How do you get a firm grip on a protein surface where greasy side chains, charges and the backbone of short strands all sit side by side? Burying the greasy parts pays, but each polar group that loses its water needs a new partner. That is the problem posed by our target, a PqqD family protein from an unclassified Bacteroidota bacterium.

Here is the target: MKSDYLNNDVIQRNPKLLSSQIDGETIMMNMHDGNYYGLNEIASRIWEVIEKPVEFNQLVETLLSEFDVEQETCTKDVSLFLKQLEQKKLIIVTNQNG

And here is the starting binder, a nanobody: QVQLVESGGGLVQAGGSLRLSCAASGSISNILAMGWYRQAPGKERELVAAIFSGGSTIYADSVKGRFTISRDNAKNTVYLQMNSLKPEDTAVYYCNFNLRRGRGGLSETKAYWGKGTPVTVSS

In silico complex, binder last:
Amino acid sequence: MKSDYLNNDVIQRNPKLLSSQIDGETIMMNMHDGNYYGLNEIASRIWEVIEKPVEFNQLVETLLSEFDVEQETCTKDVSLFLKQLEQKKLIIVTNQNG
Amino acid sequence: QVQLVESGGGLVQAGGSLRLSCAASGSISNILAMGWYRQAPGKERELVAAIFSGGSTIYADSVKGRFTISRDNAKNTVYLQMNSLKPEDTAVYYCNFNLRRGRGGLSETKAYWGKGTPVTVSS
Repeated sequence: MKSDYLNNDVIQRNPKLLSSQIDGETIMMNMHDGNYYGLNEIASRIWEVIEKPVEFNQLVETLLSEFDVEQETCTKDVSLFLKQLEQKKLIIVTNQNG
Repeated sequence: QVQLVESGGGLVQAGGSLRLSCAASGSISNILAMGWYRQAPGKERELVAAIFSGGSTIYADSVKGRFTISRDNAKNTVYLQMNSLKPEDTAVYYCNFNLRRGRGGLSETKAYWGKGTPVTVSS
């Protein structure tokens, strides 16, 4: 099944969010509405990699070099996670095909 | 259902101190963060301080060095010691608890809010 993200889609953090390493966990928060989000270890690494805008294929390649995981599994898991972030407006995705 | 009860607000002269308390009642588990927000008339609500389950704290720049957040985990209570108060600190102060929901790569929280306790700092 194909990913919803194209290889050259650019993934970047929403610049209006605060994030920090707190007690070994990445915590994201909106300083006005009191909503908090936590990230597990792999999700925290994804968040770190997208500190600067990166293309989707570069994100996947970076994770494959750092974790013992099959490419198809990595792509699917990253895509699912990015969809969650996008739905919560924690990231901005720029589609290069449009 | 979780209910949060704030206390300790009031009127104080500039330079004075107040200690806010917020106790949670009901069934509480999986606390990620407890904190204080404030809202002055006509302004957006803003973070004042938060304390996380592991003990780490964050503060708004405007209160660093003057305010101290602390907690009593056994009582599910969070405190805000406010020293060297300024008229700019005048606001309604709200306590906020965030409880974790679910597991996975992205953990969301359920936010609970108190009704607020007014703080007025006169010059």

Every structure and binding outcome you will meet is computed, not measured. Residues are numbered sequentially along each chain, without an antibody numbering scheme. Each mutant is built on the best design so far, which to begin with is this nanobody, and swaps are always in the binder.

Ser29→Thr/Leu32→Phe/Ala111→Pro seems to leave predicted affinity intact. In CDR1, position 29 makes no lasting contact, and Phe32 rests on the target's Ile27 and Tyr36, as leucine does. Pro111, in CDR3, only grazes the target's Gly34 and Asn35, like the alanine. We keep the starting design.

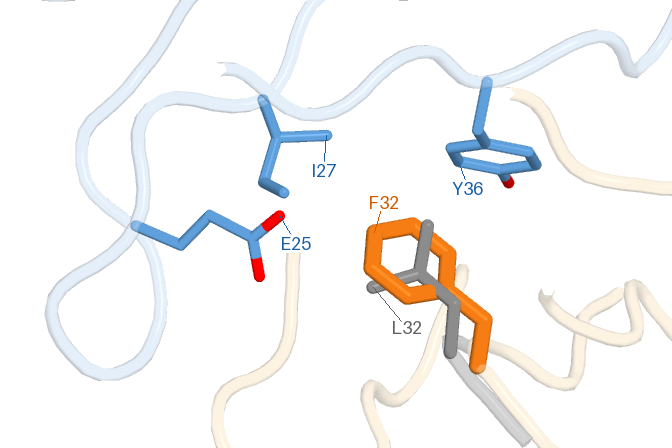
Leu32→Phe near the target's Glu25, Ile27 and Tyr36, with the old side chain gray, the new one orange and target residues blue. Dashes in these pictures mark polar contacts in a single prediction; only those that persist from model to model count as bonds in the text.

The Ser29→Thr mutant's predicted affinity is maintained. Neither serine nor threonine holds on to the target, so the extra methyl group presumably has little to act on. The starting design stays.

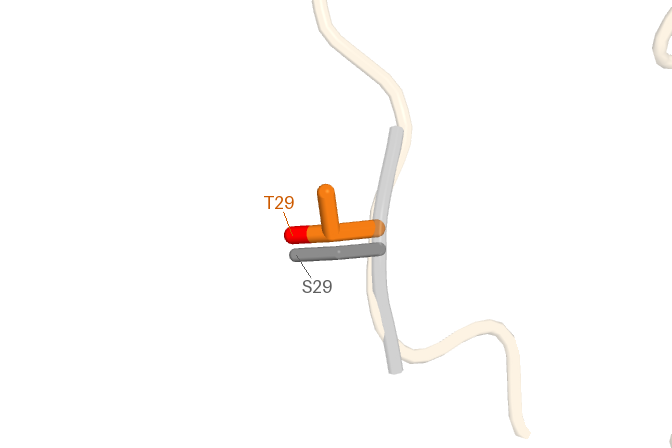
Ser29→Thr, with no target residue close enough to draw.

With Leu106→Gln in place, the binder is predicted to underperform the starting design. This CDR3 leucine nestles against the target's Tyr37, Gln84, Leu85 and Leu90, whereas the mutant cannot be placed with confidence. A polar amide is probably a poor trade in such greasy surroundings.

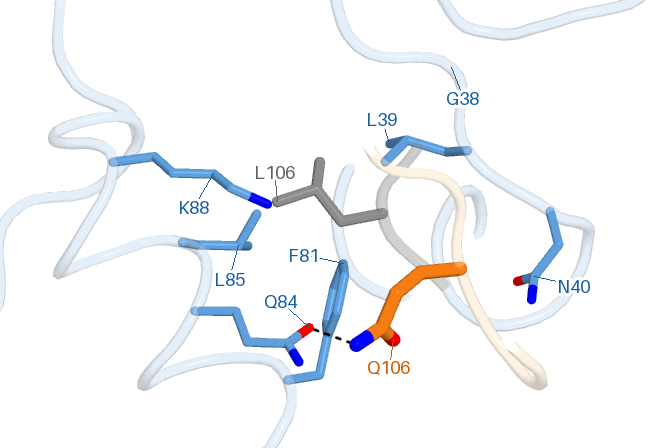
Leu106→Gln among target residues including Phe81, Gln84, Leu85 and Lys88.

Carrying Arg100→Tyr, the binder forms a weaker predicted interaction. Arg100, also in CDR3, makes a salt bridge with the target's Glu25, and the mutant has no reliable pose. Tyrosine lacks the positive charge, which likely explains the cost.

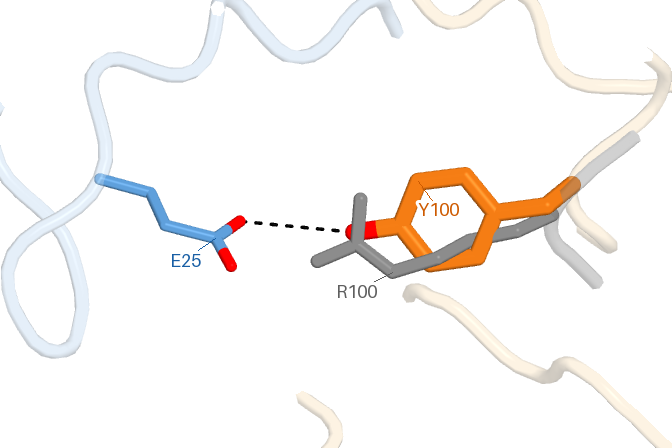
Arg100→Tyr beside the target's Glu25.

Leu106→Asp/Glu108→Asp seems to diminish predicted affinity, and leaves the pose uncertain. One swap brings charge to the leucine's hydrophobic site. The other shortens a glutamate that lies against the target's Tyr37 and Lys88 and forms a salt bridge with that lysine. Either could hurt.

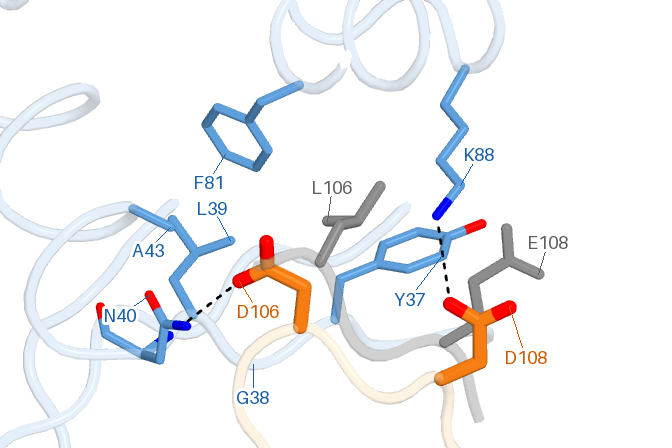
Leu106→Asp/Glu108→Asp near target residues including Tyr37, Phe81 and Lys88.

The Ala33→Asn/Arg101→Leu/Gly102→Asn mutant's predicted affinity increases greatly. Asn33, in CDR1, leans on the target's Tyr36 just as alanine does, and CDR3 positions 101 and 102 have no stable contact before or after. The contacts do not explain the gain, and we cannot credit any one swap. All three go forward as the best design so far.

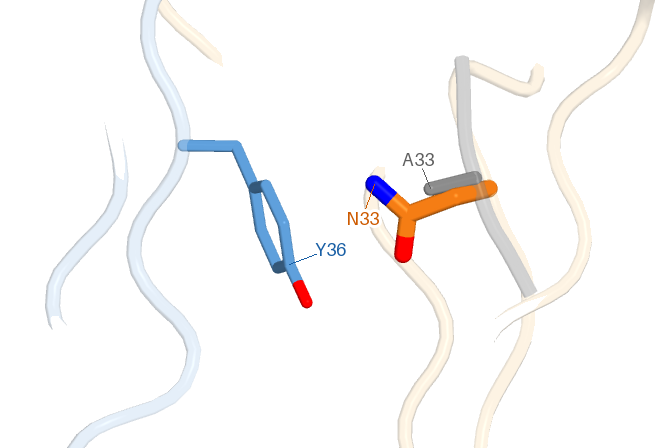
Ala33→Asn next to the target's Tyr36.

With Asn33→Ser/Gly104→Ala in place, the binder appears in the model to fall short of the best design so far. Ser33 still meets the target's Tyr36, while position 104 loses its faint touch on the target's Asn40. The binder's Thr109 gains a backbone hydrogen bond to Tyr36, but its Tyr37 and Asn98 let go of the target's Gly34, and its Arg45 loses a hydrogen bond to His32. Small swaps may be shifting the wider interface.

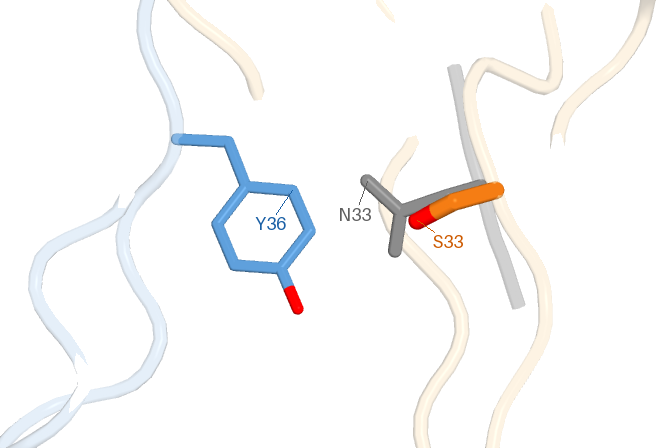
Asn33→Ser next to the target's Tyr36.

Carrying Ala50→Tyr/Ser53→Glu, the binder is expected to interact far more weakly, and no dependable pose emerges. The original CDR2 residues just brush the target, Ala50 at Tyr36 and Ser53 at Asp23. A large ring may not fit, and a glutamate may repel the aspartate, but we cannot separate these effects.

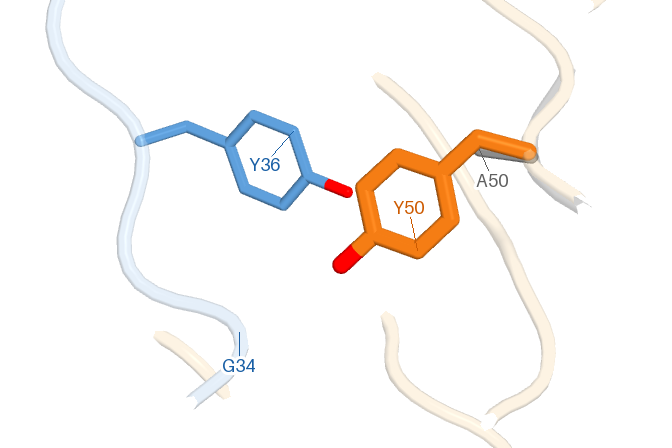
Ala50→Tyr, overlaid on the earlier design's pose, with the target's Gly34 and Tyr36.

Phe52→Val seems to diminish predicted affinity sharply. This CDR2 ring covers the target's Ile22, Ile27 and Tyr36, and with valine the pose is uncertain. Valine is hydrophobic too, so the inference is that this patch needs size and shape as well as grease.

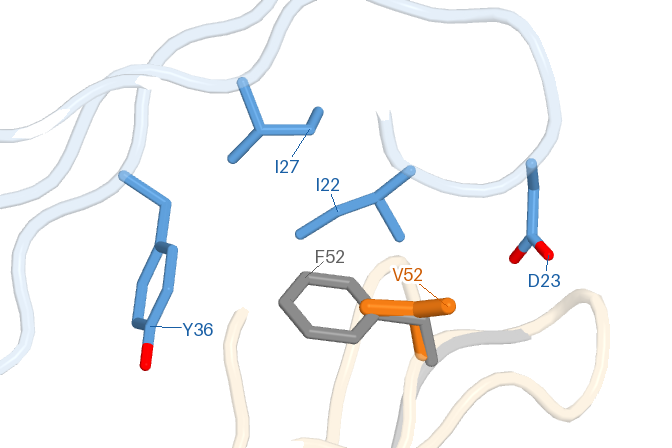
Phe52→Val, overlaid on the earlier design's pose, with the target's Ile22, Asp23, Ile27 and Tyr36.

The Gly55→Ala/Leu106→Tyr/Ala111→Gly mutant's predicted affinity drops steeply. Tyr106 keeps the target's Tyr37 and Gln84 and reaches Leu39, but gives up Leu85 and Leu90. Positions 55 and 111 lose their glancing contacts, the binder's Leu32 leaves the target's Ile27, and its Arg45 and Ser107 each lose a hydrogen bond. The ring may fit the leucine's site poorly, though the other swaps could contribute.

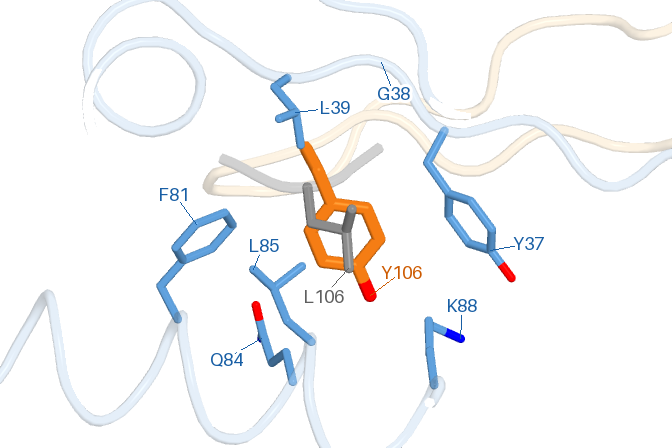
Leu106→Tyr among target residues including Tyr37, Leu39, Gln84 and Leu85.

With Ala111→Pro in place, the binder is predicted to match the best design so far. Proline skims the target's Gly34 and Asn35 much as alanine does, so it seems tolerated without adding anything. We keep the alanine.

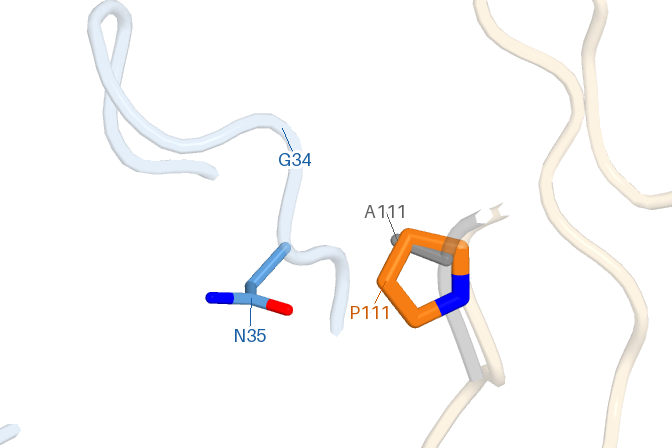
Ala111→Pro beside the target's Gly34 and Asn35.

Carrying Phe52→Leu/Gly105→Ser, the binder forms a far weaker predicted interaction, with no trustworthy pose. Leucine removes the ring from the target's Ile22, Ile27 and Tyr36. Gly105, in CDR3, hydrogen-bonds backbone to backbone with the target's Asn40, and a side chain might crowd that approach. Either swap could be responsible.

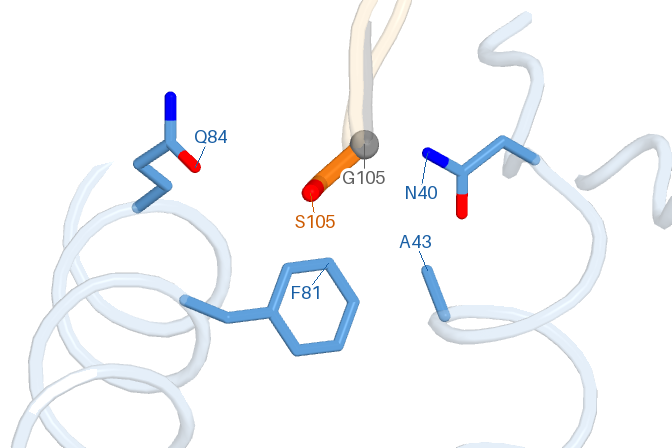
Gly105→Ser near the target's Asn40, Ala43, Phe81 and Gln84.

Gly54→His/Thr109→Val seems to cut predicted affinity severely, and the pose is unresolved. Gly54, in CDR2, offers its backbone to the target's Asp23, an arrangement histidine may disturb. Thr109, in CDR3, lies against the target's Tyr36 and hydrogen-bonds to its backbone. Valine has nearly the same shape but lacks the hydroxyl.

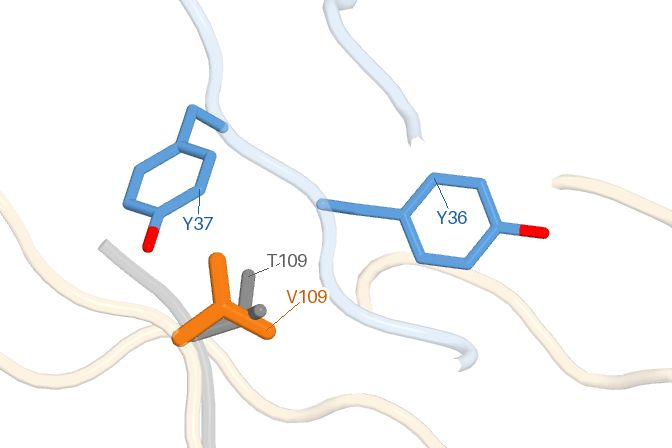
Thr109→Val, overlaid on the earlier design's pose, with the target's Tyr36 and Tyr37.

The Phe52→Leu/Gly54→Trp/Asn96→Phe mutant's predicted affinity decreases greatly, again without a credible pose. Besides losing the ring at 52, it puts bulk where Gly54 bonds to the target's Asp23, and where CDR3's Asn96 lightly touches the target's Gly34 and Tyr36. Crowding is plausible, but no swap is isolated.

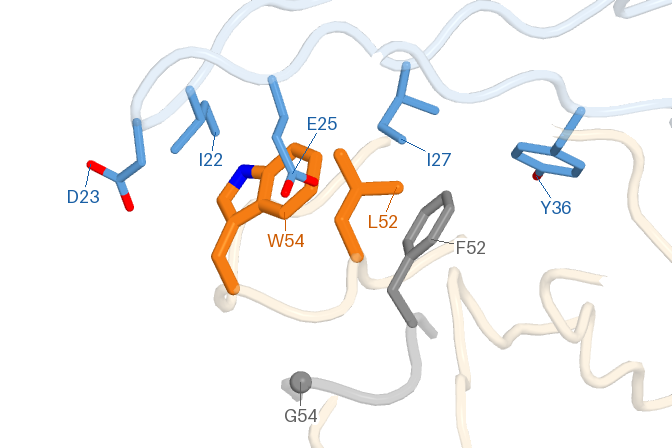
Phe52→Leu/Gly54→Trp near the target's Ile22, Asp23, Glu25, Ile27 and Tyr36.

With Ile58→Arg/Gly105→Ser/Ser107→Phe in place, the binder is predicted to trail the best design so far by a wide margin. Ile58, in CDR2, rests on the target's Met29, while Gly105 and Ser107 bond to the target's backbone at Asn40 and Gly38. The mutant cannot be positioned reliably. Charge on a greasy contact and bulk along paired backbones are both suspects.

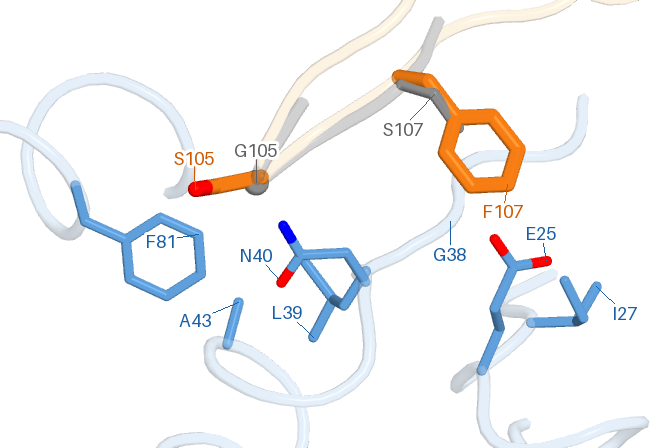
Ser107→Phe/Gly105→Ser near target residues including Ile27, Gly38, Leu39 and Asn40.

Carrying Leu32→Phe, the binder forms a stronger predicted interaction than the best design so far. The ring keeps the target's Ile27 and Tyr36 and now reaches Gly38. The binder's Asn33 and Gly104 gain hydrogen bonds to the target's Tyr36 and Asn40 respectively, while its Ser107 trades a hydrogen bond to Gly38 for packing.

Why is there no gain when this swap appears in the first mutant? There it has different neighbours, including Ala33, and does not reach Gly38. The ring probably fills the space better, but only in a suitable context. We carry Phe32 forward.

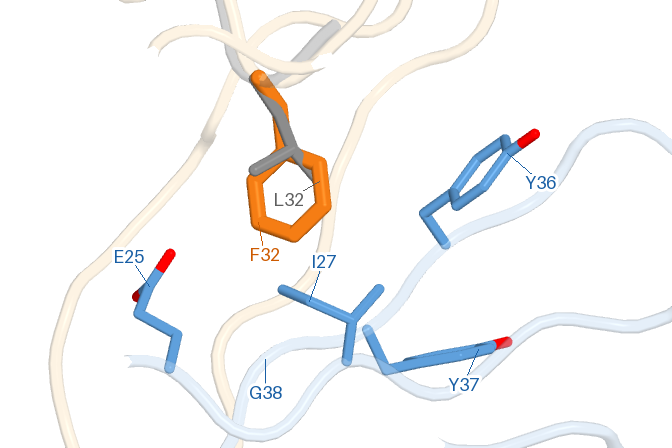
Leu32→Phe near the target's Glu25, Ile27, Tyr36, Tyr37 and Gly38.

Phe32→Trp/Arg100→Asn seems to diminish predicted affinity heavily, leaving no convincing pose. Tryptophan may be too big for the space by the target's Ile27, Tyr36 and Gly38. But asparagine cannot form the salt bridge to the target's Glu25, so we cannot pin this on the ring.

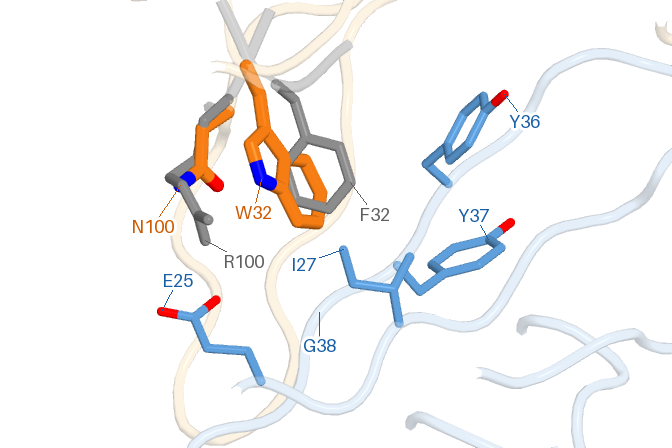
Phe32→Trp/Arg100→Asn near target residues including Glu25, Ile27, Tyr36 and Gly38.

The Phe32→Ile/Gly55→Ser/Thr109→Asp mutant's predicted affinity falls a long way, and its pose is in doubt. Isoleucine replaces the flat ring on the target's Ile27, Tyr36 and Gly38, and aspartate brings charge where threonine meets Tyr36. Gly55 has no steady contact to lose, though it may shape its loop. Their shares are unknown.

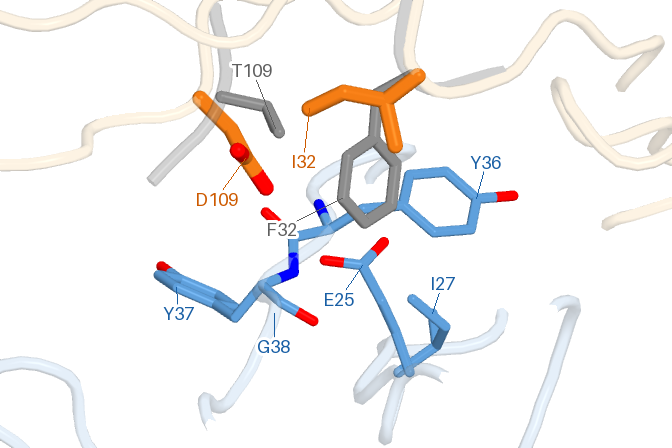
Phe32→Ile/Thr109→Asp, overlaid on the earlier design's pose, near target residues including Ile27, Tyr36, Tyr37 and Gly38.

With Ser29→Thr/Ala111→Arg in place, the binder is predicted to outbind the best design so far. Where alanine only grazes the target's Gly34 and Asn35, arginine lies against them and hydrogen-bonds to the backbone of Asp33. The binder's Asn33 loses its hydrogen bond to the target's Tyr36, and Thr109 its packing there. Thr29 still makes no lasting contact and changes little alone in the starting design, so arginine's reach is the likelier cause. Both swaps are kept.

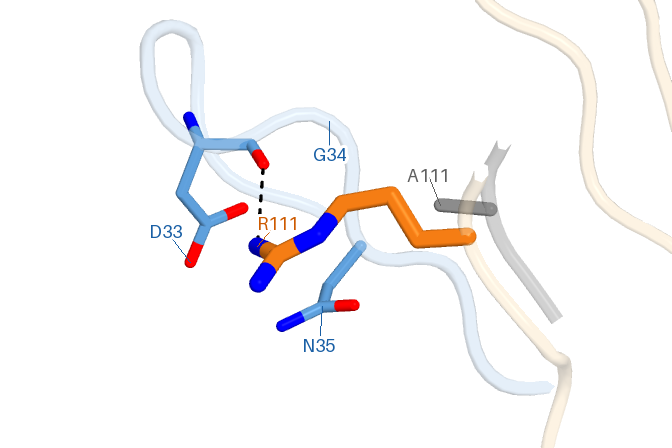
Ala111→Arg beside the target's Asp33, Gly34 and Asn35.

That gives us the best design overall, carrying Ser29→Thr/Leu32→Phe/Ala33→Asn/Arg101→Leu/Gly102→Asn/Ala111→Arg. It has a confident modelled interface and is predicted to bind far better than the start.

Here is its sequence: QVQLVESGGGLVQAGGSLRLSCAASGSITNIFNMGWYRQAPGKERELVAAIFSGGSTIYADSVKGRFTISRDNAKNTVYLQMNSLKPEDTAVYYCNFNLRLNRGGLSETKRYWGKGTPVTVSS

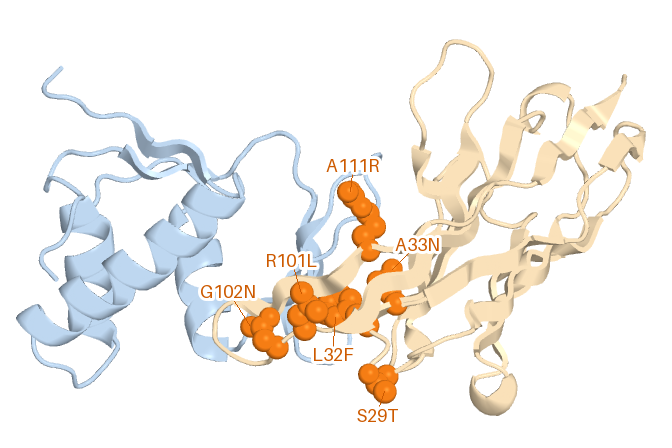
The whole final complex, with the target pale blue, the binder pale orange and side chains that differ from the start as orange spheres.

So what does this target want? The predictions favor phenylalanines at binder positions 32 and 52, over the target's Ile27 and Tyr36, and leucine at 106, against its Leu85 and Leu90. They favor arginine at 100 for the target's Glu25, and probably a long hydrogen-bond donor at 111 for the backbone of its Asp33. Asn33, Leu101 and Asn102 are favored as a set.

On less direct evidence, they favor keeping the binder's Gly54, Gly105, Ser107 and Thr109 for hydrogen bonds involving backbone, Ile58 for the target's Met29, and Glu108 for its Lys88. The binder's framework also grips the target's Met31 to Gly34 loop through Tyr37, Glu44, Arg45, Leu47 and Trp113, though these go untested. And the predictions advise against shrinking the ring at 52, making 106 polar, removing the charge at 100, and, more tentatively, adding bulk where the binder runs close to the target's backbone.